# Tuning a minibinder against an EVE domain protein

The starting design was a 71-residue helical minibinder, set against an EVE domain protein from Trifolieae. All structures and effects on binding here were computed, not measured, with outcomes reflecting how a structure predictor judged each interface.

Target: MGKEVKRFLLKTEPSEWSWEDQEANGGISKWDGVKNKQAQKYLKSMSLNDLCFFYHSGPKSRRIVGVVSVVKEWYTDNDDDGAVDVKAVGEMRRVVDLKEMKHLKDFVLLKQPRLSVVPVPHVIWDTICDLGGGYHGDGNHESNPC

Starting design: SLAYVMSLKRRAEKKLVKAKRFTEKGKKTRAEQHTNIITDALARLAREGQYRLVPMFGKQLIAILRAAAAQ

In silico complex, binder last:
């Protein structure tokens, strides 16, 4: 039954795992290797169908490139740090660079730059989507994340 | 075309190197996912009727599949 869709941002080093890799892997991946305790807490708080910005965090790229959804809630495999599974929803129509987001007050991405799993308030999510012109697959009226 | 197939081969070889590096670092998930991408790319090449060039990759495809199964 429909709970409010929570929104997050997931950081990835594109030389390790890029949006292109996500798509090449059938659009789905296990999101593991999160060591920071606060980031793990956010990961554990995710529910099925929650939405995440896919953020490239590298020396040449600091930008939101797409949106994924949670398709498997937090789980562990023998002393792993835990994981969720995410599935590609679609690319941003325009990528949104970090520099375009620096004016967003109280955005955890800016306040805690070392966190790799970041909560995104609904107002900030909508603002970022406006900057990027939305994303492919955002046209479902009941679940329009912008 | 031969140029397209050779480009795909180079990209698959880079992915194999990357998957081996992740294995060495103990990053099992990344190694498996990058290996899966290689396997899918080679399977697509075979389905697209590039059968004359697939034997160039036949032993390598088998080796990739065996390495993935061993992980």
């Amino acid at each position: 039954m429909g709970k409010e869709v929570k929104r997050f941002l997931l950081k990835t080093e594109p030389s390790e795992w890029s949006w292109e890799d996500q798509e090449a892997n059938g659009g789905i991946s296990k999101w593991d290797g999160v060591k920071n305790k606060q980031a793990q807490k956010y990961l554990k708080s995710m529910s099925l169908n929650d939405l995440c910005f896919f953020y490239h965090s590298g020396p040449k790229s600091r930008r939101i490139v797409g949106v994924v959804s949670v398709v498997k809630e937090w789980y562990t495999d023998n002393d792993d740090d835990g994981a969720v599974d995410v599935k590609a929803v679609g690319e941003m129509r325009r990528v949104v660079d970090l520099k375009e987001m620096k004016h967003l007050k109280d955005f955890v991405l800016l306040k805690q730059p070392r966190l790799s799993v970041v909560p995104v308030p609904h107002v900030i999510w909508d603002t970022i989507c406006d900057l990027g012109g939305g994303y492919h697959g955002d046209g479902n009226h009941e679940s329009n994340p912008c | 075309s031969l140029a397209y197939v050779m480009s795909l081969k180079r990209r698959a070889e880079k992915k194999l190197v990357k998957a081996k590096r992740f294995t060495e670092k103990g990053k099992k998930t990344r190694a498996e996912q990058h290996t899966n991408i290689i396997t899918d790319a080679l399977a697509r090449l075979a389905r697209e009727g590039q059968y004359r060039l697939v034997p160039m990759f036949g032993k390598q495809l088998i080796a990739i599949l065996r390495a993935a199964a061993a992980q």

The binder met the target with its first two helices and the loop between them. From helix 1, K15 formed a salt bridge with target D21, K18 hydrogen-bonded to the backbone of target S15, and F22 rested against target E16, which also paired with the binder's loop residue K27.

Helix 2 gathered R30, Q33, H34 and I37 around target W17. Binder Q33 and H34 also hydrogen-bonded to the target backbone, while binder T29 lay against target K30 and D32.

## 1. K15->S + A46->R

With K15->S + A46->R, the modelled interface improved greatly. Serine in helix 1 gave up the salt bridge and only grazed target D21, while position 46 in helix 2 had no lasting target contact either way. Binder R11 now reached target A24, H34 met target D21, and R21 replaced K18 in bonding to the backbone of target S15. A smaller residue 15 may have let its neighbours settle, though the pair shared the result. Both substitutions were kept.

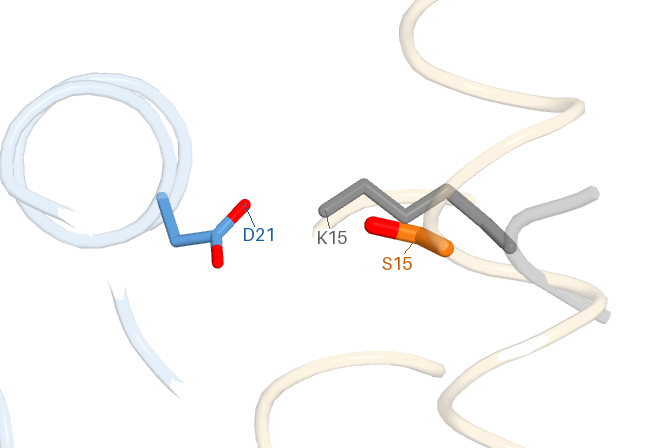
K15->S beside target D21, with the old side chain in gray, the new one in orange and target residues in blue. Dashes in these pictures mark polar contacts in a single prediction; the discussion ignores those that don't recur across predictions.

## 2. R21->S + Q33->E

The mutant R21->S + Q33->E underperformed badly in silico and could not be placed reliably on the target. Binder R21 had bonded to the backbone of target S15, and Q33 to that of target K30. Serine is much shorter than arginine, and glutamate lacks glutamine's hydrogen-bond donor, so either substitution could have been responsible. Neither was kept.

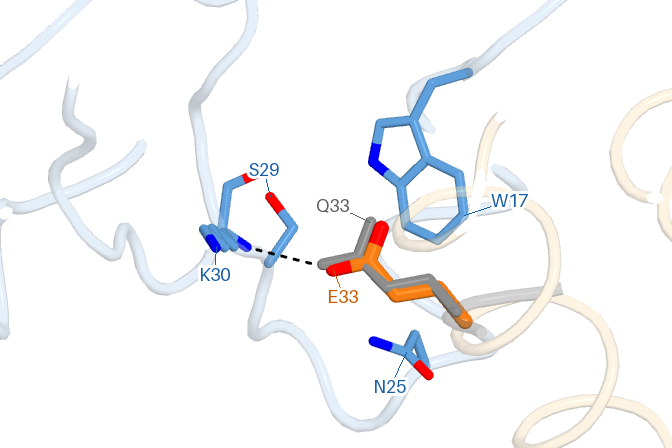
Q33->E with target W17, N25, S29 and K30.

## 3. R11->E + N36->K

Predicted affinity decreased sharply with R11->E + N36->K, and the pair was dropped. Position 11 in helix 1 still leaned on target A24, and position 36 in helix 2 still brushed target N25, so the contacts offered no explanation. Reversing a positive charge near the target's acidic E20 and D21 was one possible cause.

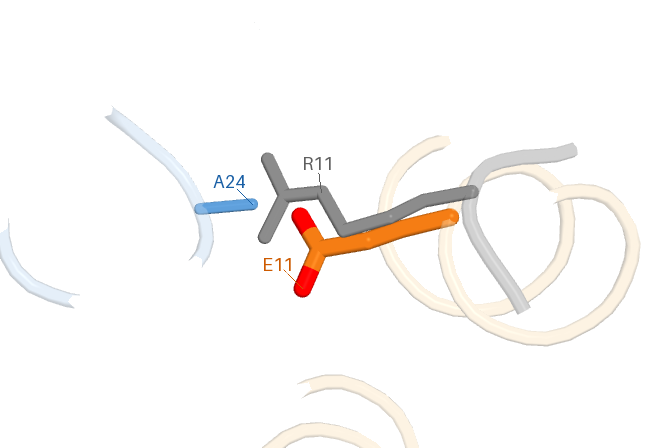
R11->E next to target A24.

## 4. S15->R

The binder substitution S15->R made the modelled interface deteriorate. Arginine restored a salt bridge to target D21, but binder K18 lost its own bridge to that residue, and R11 and R21 lost contacts too. A long cation here seemed to compete with K18, consistent with the earlier gain when lysine was removed. Serine stayed.

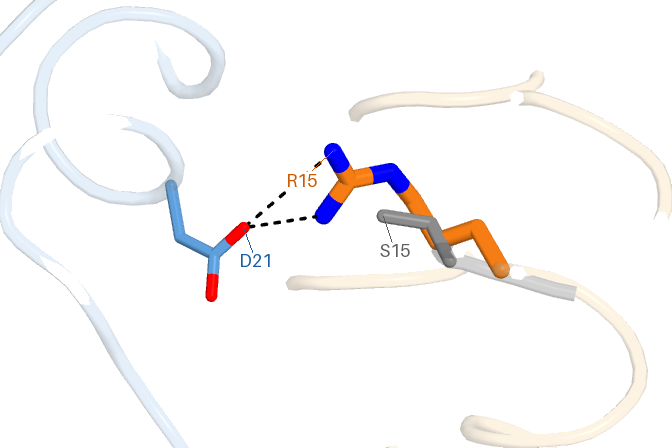
S15->R beside target D21.

## 5. F22->L

F22->L outperformed the best design so far in silico and was carried forward. Leucine in helix 1 sat against target E16, as phenylalanine had. Around it, binder K25 gained a salt bridge to E16, K27 closed against the same glutamate, and K18 settled onto target S15. Removing the bulky ring probably gave the lysines better access.

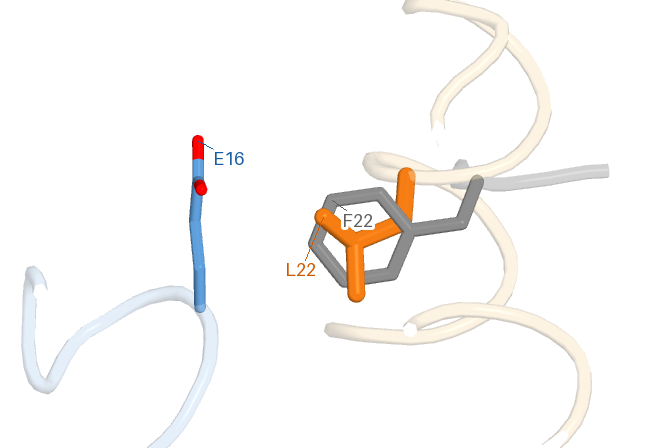
F22->L against target E16.

## 6. K25->R

K25->R left predicted affinity essentially unchanged. Both side chains reached from helix 1 to form a salt bridge with target E16, suggesting that either long cation could do the job. Lysine was retained.

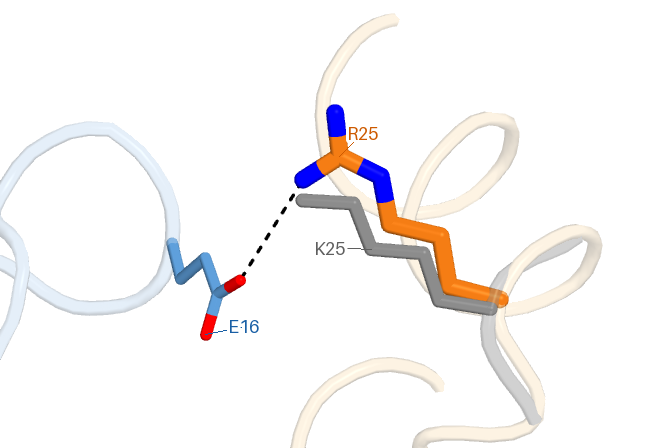
K25->R beside target E16.

## 7. Q33->V

After Q33->V, the modelled interface deteriorated severely. Valine in helix 2 still touched target W17, but lost the contact with target S29 and the hydrogen bond to the backbone of target K30. Binder T29 also lost its contact with K30 and its bond to target D32. Glutamine's reach and polar tip apparently secured this end of the helix, and it stayed.

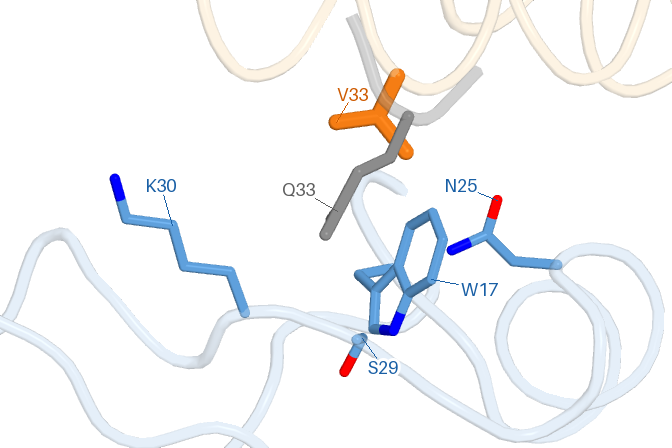
Q33->V among target W17, N25, S29 and K30.

## 8. G58->S

G58->S performed about as well in silico as the best design so far and was not adopted. Serine generally suits a helix somewhat better than glycine, but neither made a stable target contact from this spot in helix 3.

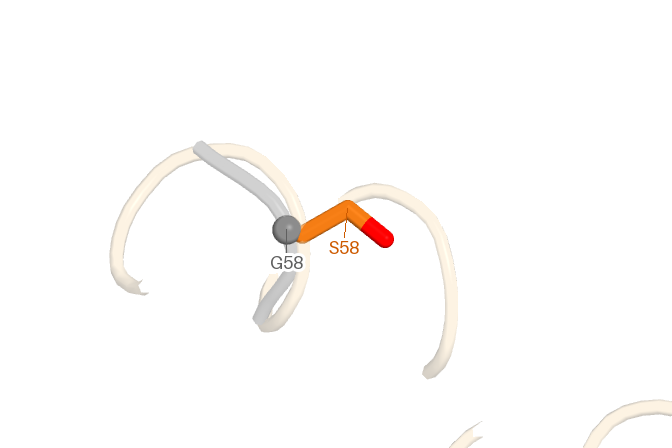
G58->S, with no target residue near enough to show.

## 9. R30->L

The modelled interface held level with R30->L. Arginine in helix 2 had lain against target W17 and W31 and bonded to the backbone of target K30, whereas leucine kept only the W17 contact. Nonpolar packing on that tryptophan may have been sufficient. With nothing gained, arginine remained.

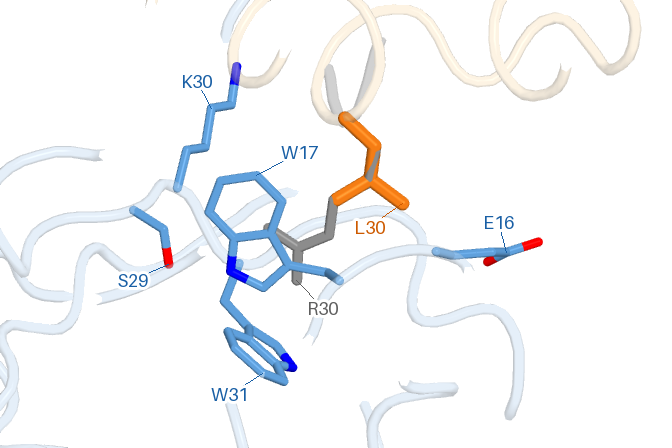
R30->L with target E16, W17, S29, K30 and W31.

## 10. K27->E + T29->V

Together, K27->E + T29->V made little difference to predicted affinity. The binder's loop lost its hold on target E16. Valine, shaped like threonine but without the hydroxyl, stayed against target K30 and D32 while losing the hydrogen bond to D32. Binder R30 shed two interactions as well. These all appeared dispensable, perhaps partly because binder K25 still paired with E16. The pair was not kept.

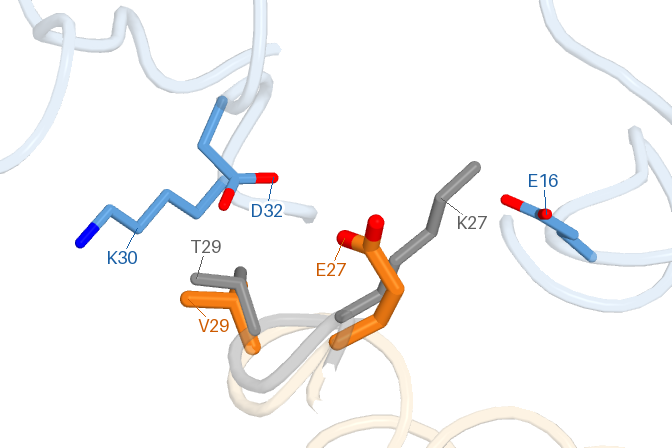
K27->E + T29->V near target E16, K30 and D32.

## 11. I37->F

I37->F caused a large decrease in predicted affinity. Isoleucine in helix 2 had fitted among target W17, D21, A24 and N25, but phenylalanine touched only the last two. Binder Q33 also came away from target S29, and R30 from target W31. The ring was probably too large for this niche, so isoleucine stayed.

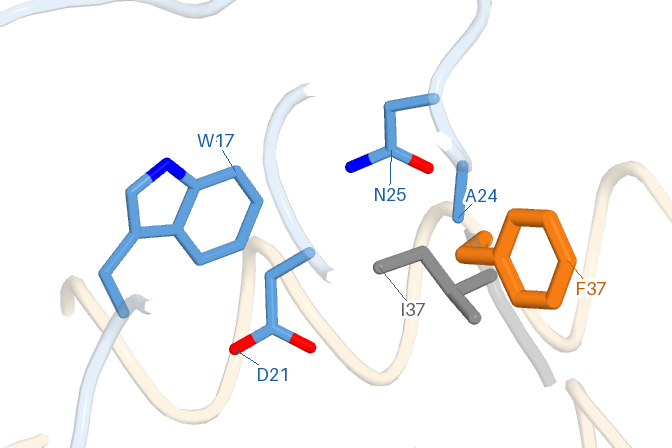
I37->F among target W17, D21, A24 and N25.

## 12. L22->M

In silico, L22->M roughly matched the best design so far. Methionine kept the contact with target E16, although binder R30 slipped off target W31. Position 22 seemed to accept either non-aromatic hydrophobic side chain, and leucine was retained.

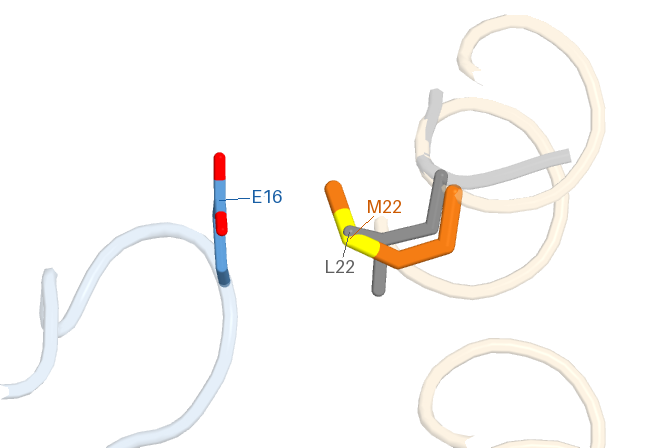
L22->M against target E16.

## 13. K27->Y

Predicted affinity barely moved with K27->Y. Tyrosine in the binder's loop rested on target E16 without forming a salt bridge, a further sign that this charge pair was optional. The substitution was set aside.

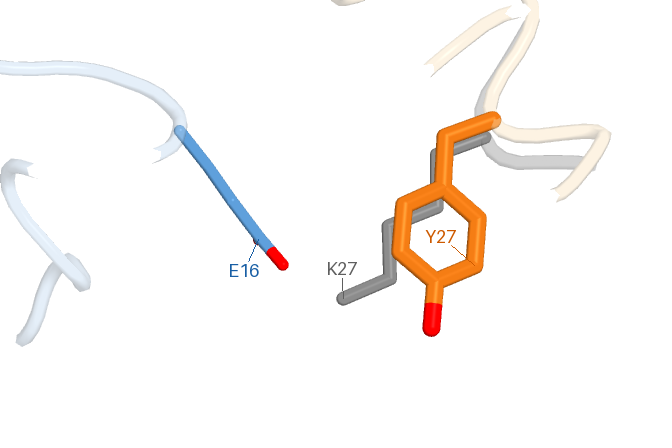
K27->Y beside target E16.

## 14. P55->R

P55->R increased predicted affinity and joined the best design so far. Neither residue made a lasting target contact, so the contacts did not account for the gain. Replacing proline, which lacks a backbone NH, may have steadied helix 3, or the extra positive charge may have suited the acidic site from a distance.

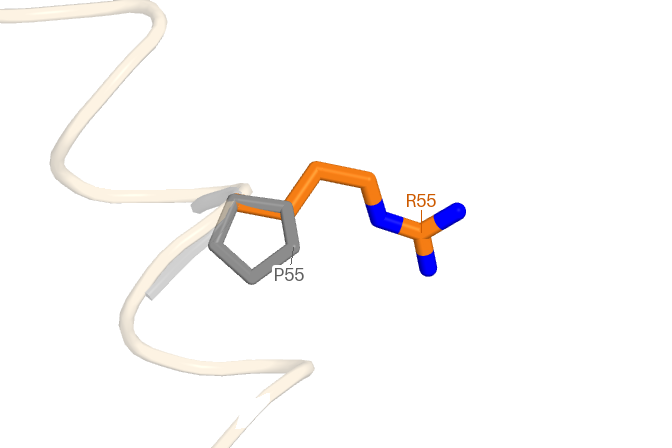
P55->R, with no target residue close enough to draw.

## 15. A19->L

With A19->L, the modelled interface was about as good as before. Neither side chain engaged the target from this helix 1 position. Binder K27 loosened against target E16 and R30 left target W31, at no evident cost. Alanine stayed.

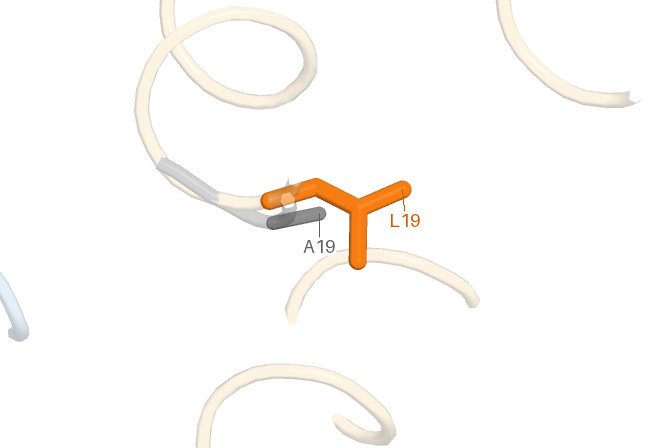
A19->L, with no target residue in range.

## 16. R30->E

R30->E underperformed by a wide margin in silico, yielding no dependable binding pose, and was discarded. Since leucine had been tolerated, losing arginine's charge and hydrogen bond was unlikely to be the whole cause. More plausibly, a carboxylate was unwelcome against target W17, with the acidic E16 and D32 nearby.

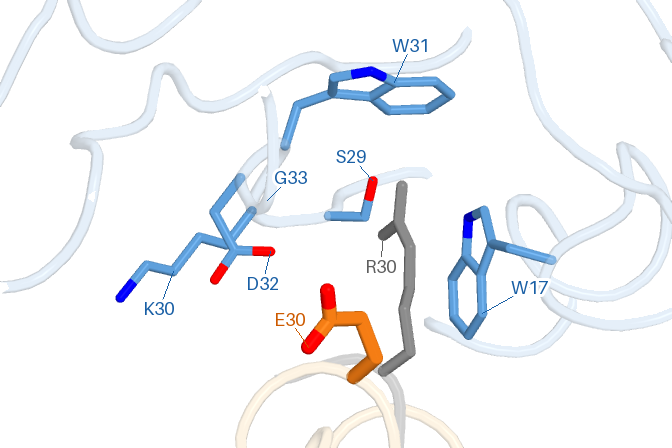
R30->E overlaid on the earlier design's pose, with target W17, S29, K30, W31 and D32.

## 17. T29->E + Q33->L

The modelled interface deteriorated markedly under T29->E + Q33->L, and neither was kept. Glutamate left target K30 and only skimmed target D32, a like charge. Leucine touched target W17 but, like valine, lost target S29 and the backbone hydrogen bond. A new salt bridge from binder R30 to D32 did not compensate. Losing glutamine could have been enough, though the two effects were not separated.

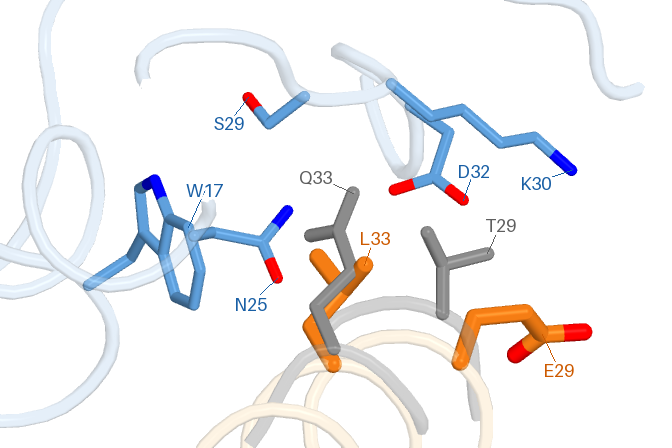
T29->E + Q33->L with target W17, N25, S29, K30 and D32.

## 18. A12->V

A12->V had no appreciable effect on predicted affinity. Position 12 in helix 1 made no sustained target contact with either side chain, leaving the added bulk little to contribute. Alanine remained.

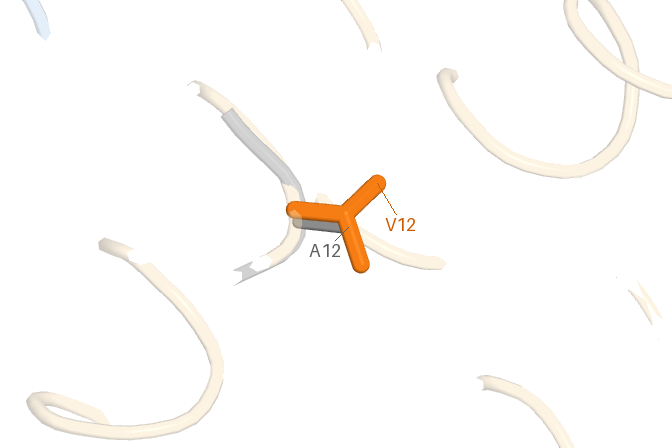
A12->V, with no target residue nearby to display.

## 19. K18->Y

Predicted affinity decreased with K18->Y. Lysine in helix 1 had lain along target S15, bonded to the backbone of target P14 and formed a salt bridge with target D21. Tyrosine preserved only the S15 contact. Binder K14 took up a bridge to D21, but apparently could not replace both of lysine's polar interactions, so K18 stayed.

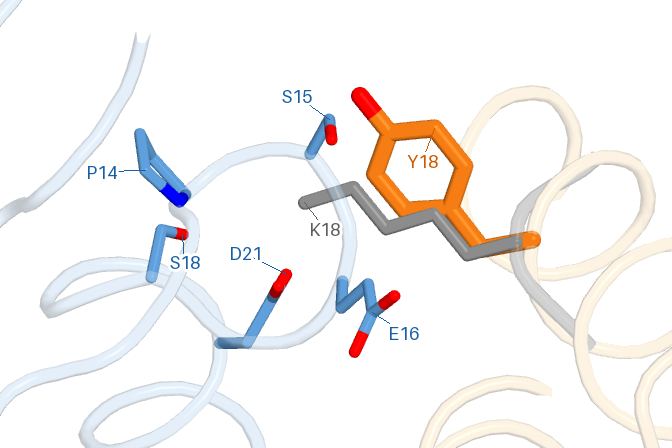
K18->Y with target P14, S15, E16, S18 and D21.

## What this target wants from a binder

The best design overall came from mutant 14 and carried K15->S + F22->L + A46->R + P55->R. It far outperformed the starting design in silico, with a confidently predicted interface.

Final design: SLAYVMSLKRRAEKSLVKAKRLTEKGKKTRAEQHTNIITDALARLRREGQYRLVRMFGKQLIAILRAAAAQ

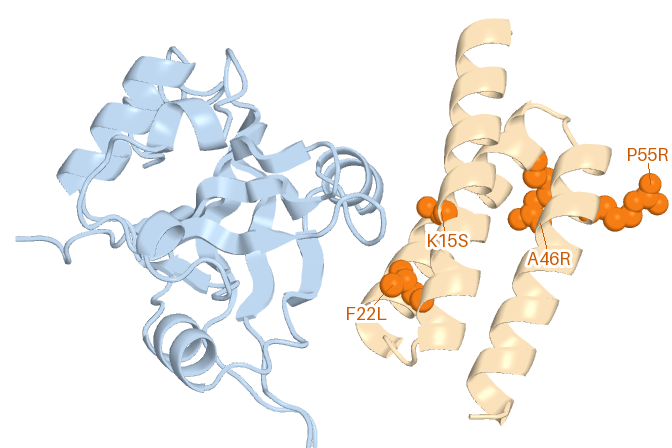
The final complex, with the target in pale blue, the binder in pale orange and side chains that differ from the start as orange spheres.

The predictions favor a close fit of helix 2 around target W17. That means glutamine at binder position 33 to bond with the target backbone, a compact hydrophobe such as isoleucine at 37, and arginine or leucine at 30. Binder H34 also contacts W17, though it was never varied.

Along helix 1, they favor well-placed cations: K18 for target D21, and lysine or arginine at 25 for target E16. Modest neighbours appear to help, with serine at binder position 15 and leucine or methionine at 22. Positions 27 and 29 tolerate some change, and arginine at 55 helps without a direct contact.

The models argue against phenylalanine at binder positions 22 and 37, tyrosine at 18, a long cation at 15, a nonpolar replacement at 33 and glutamate at 30. Glutamate at 11, 29 or 33 is also suspect, although each was tested only alongside another substitution.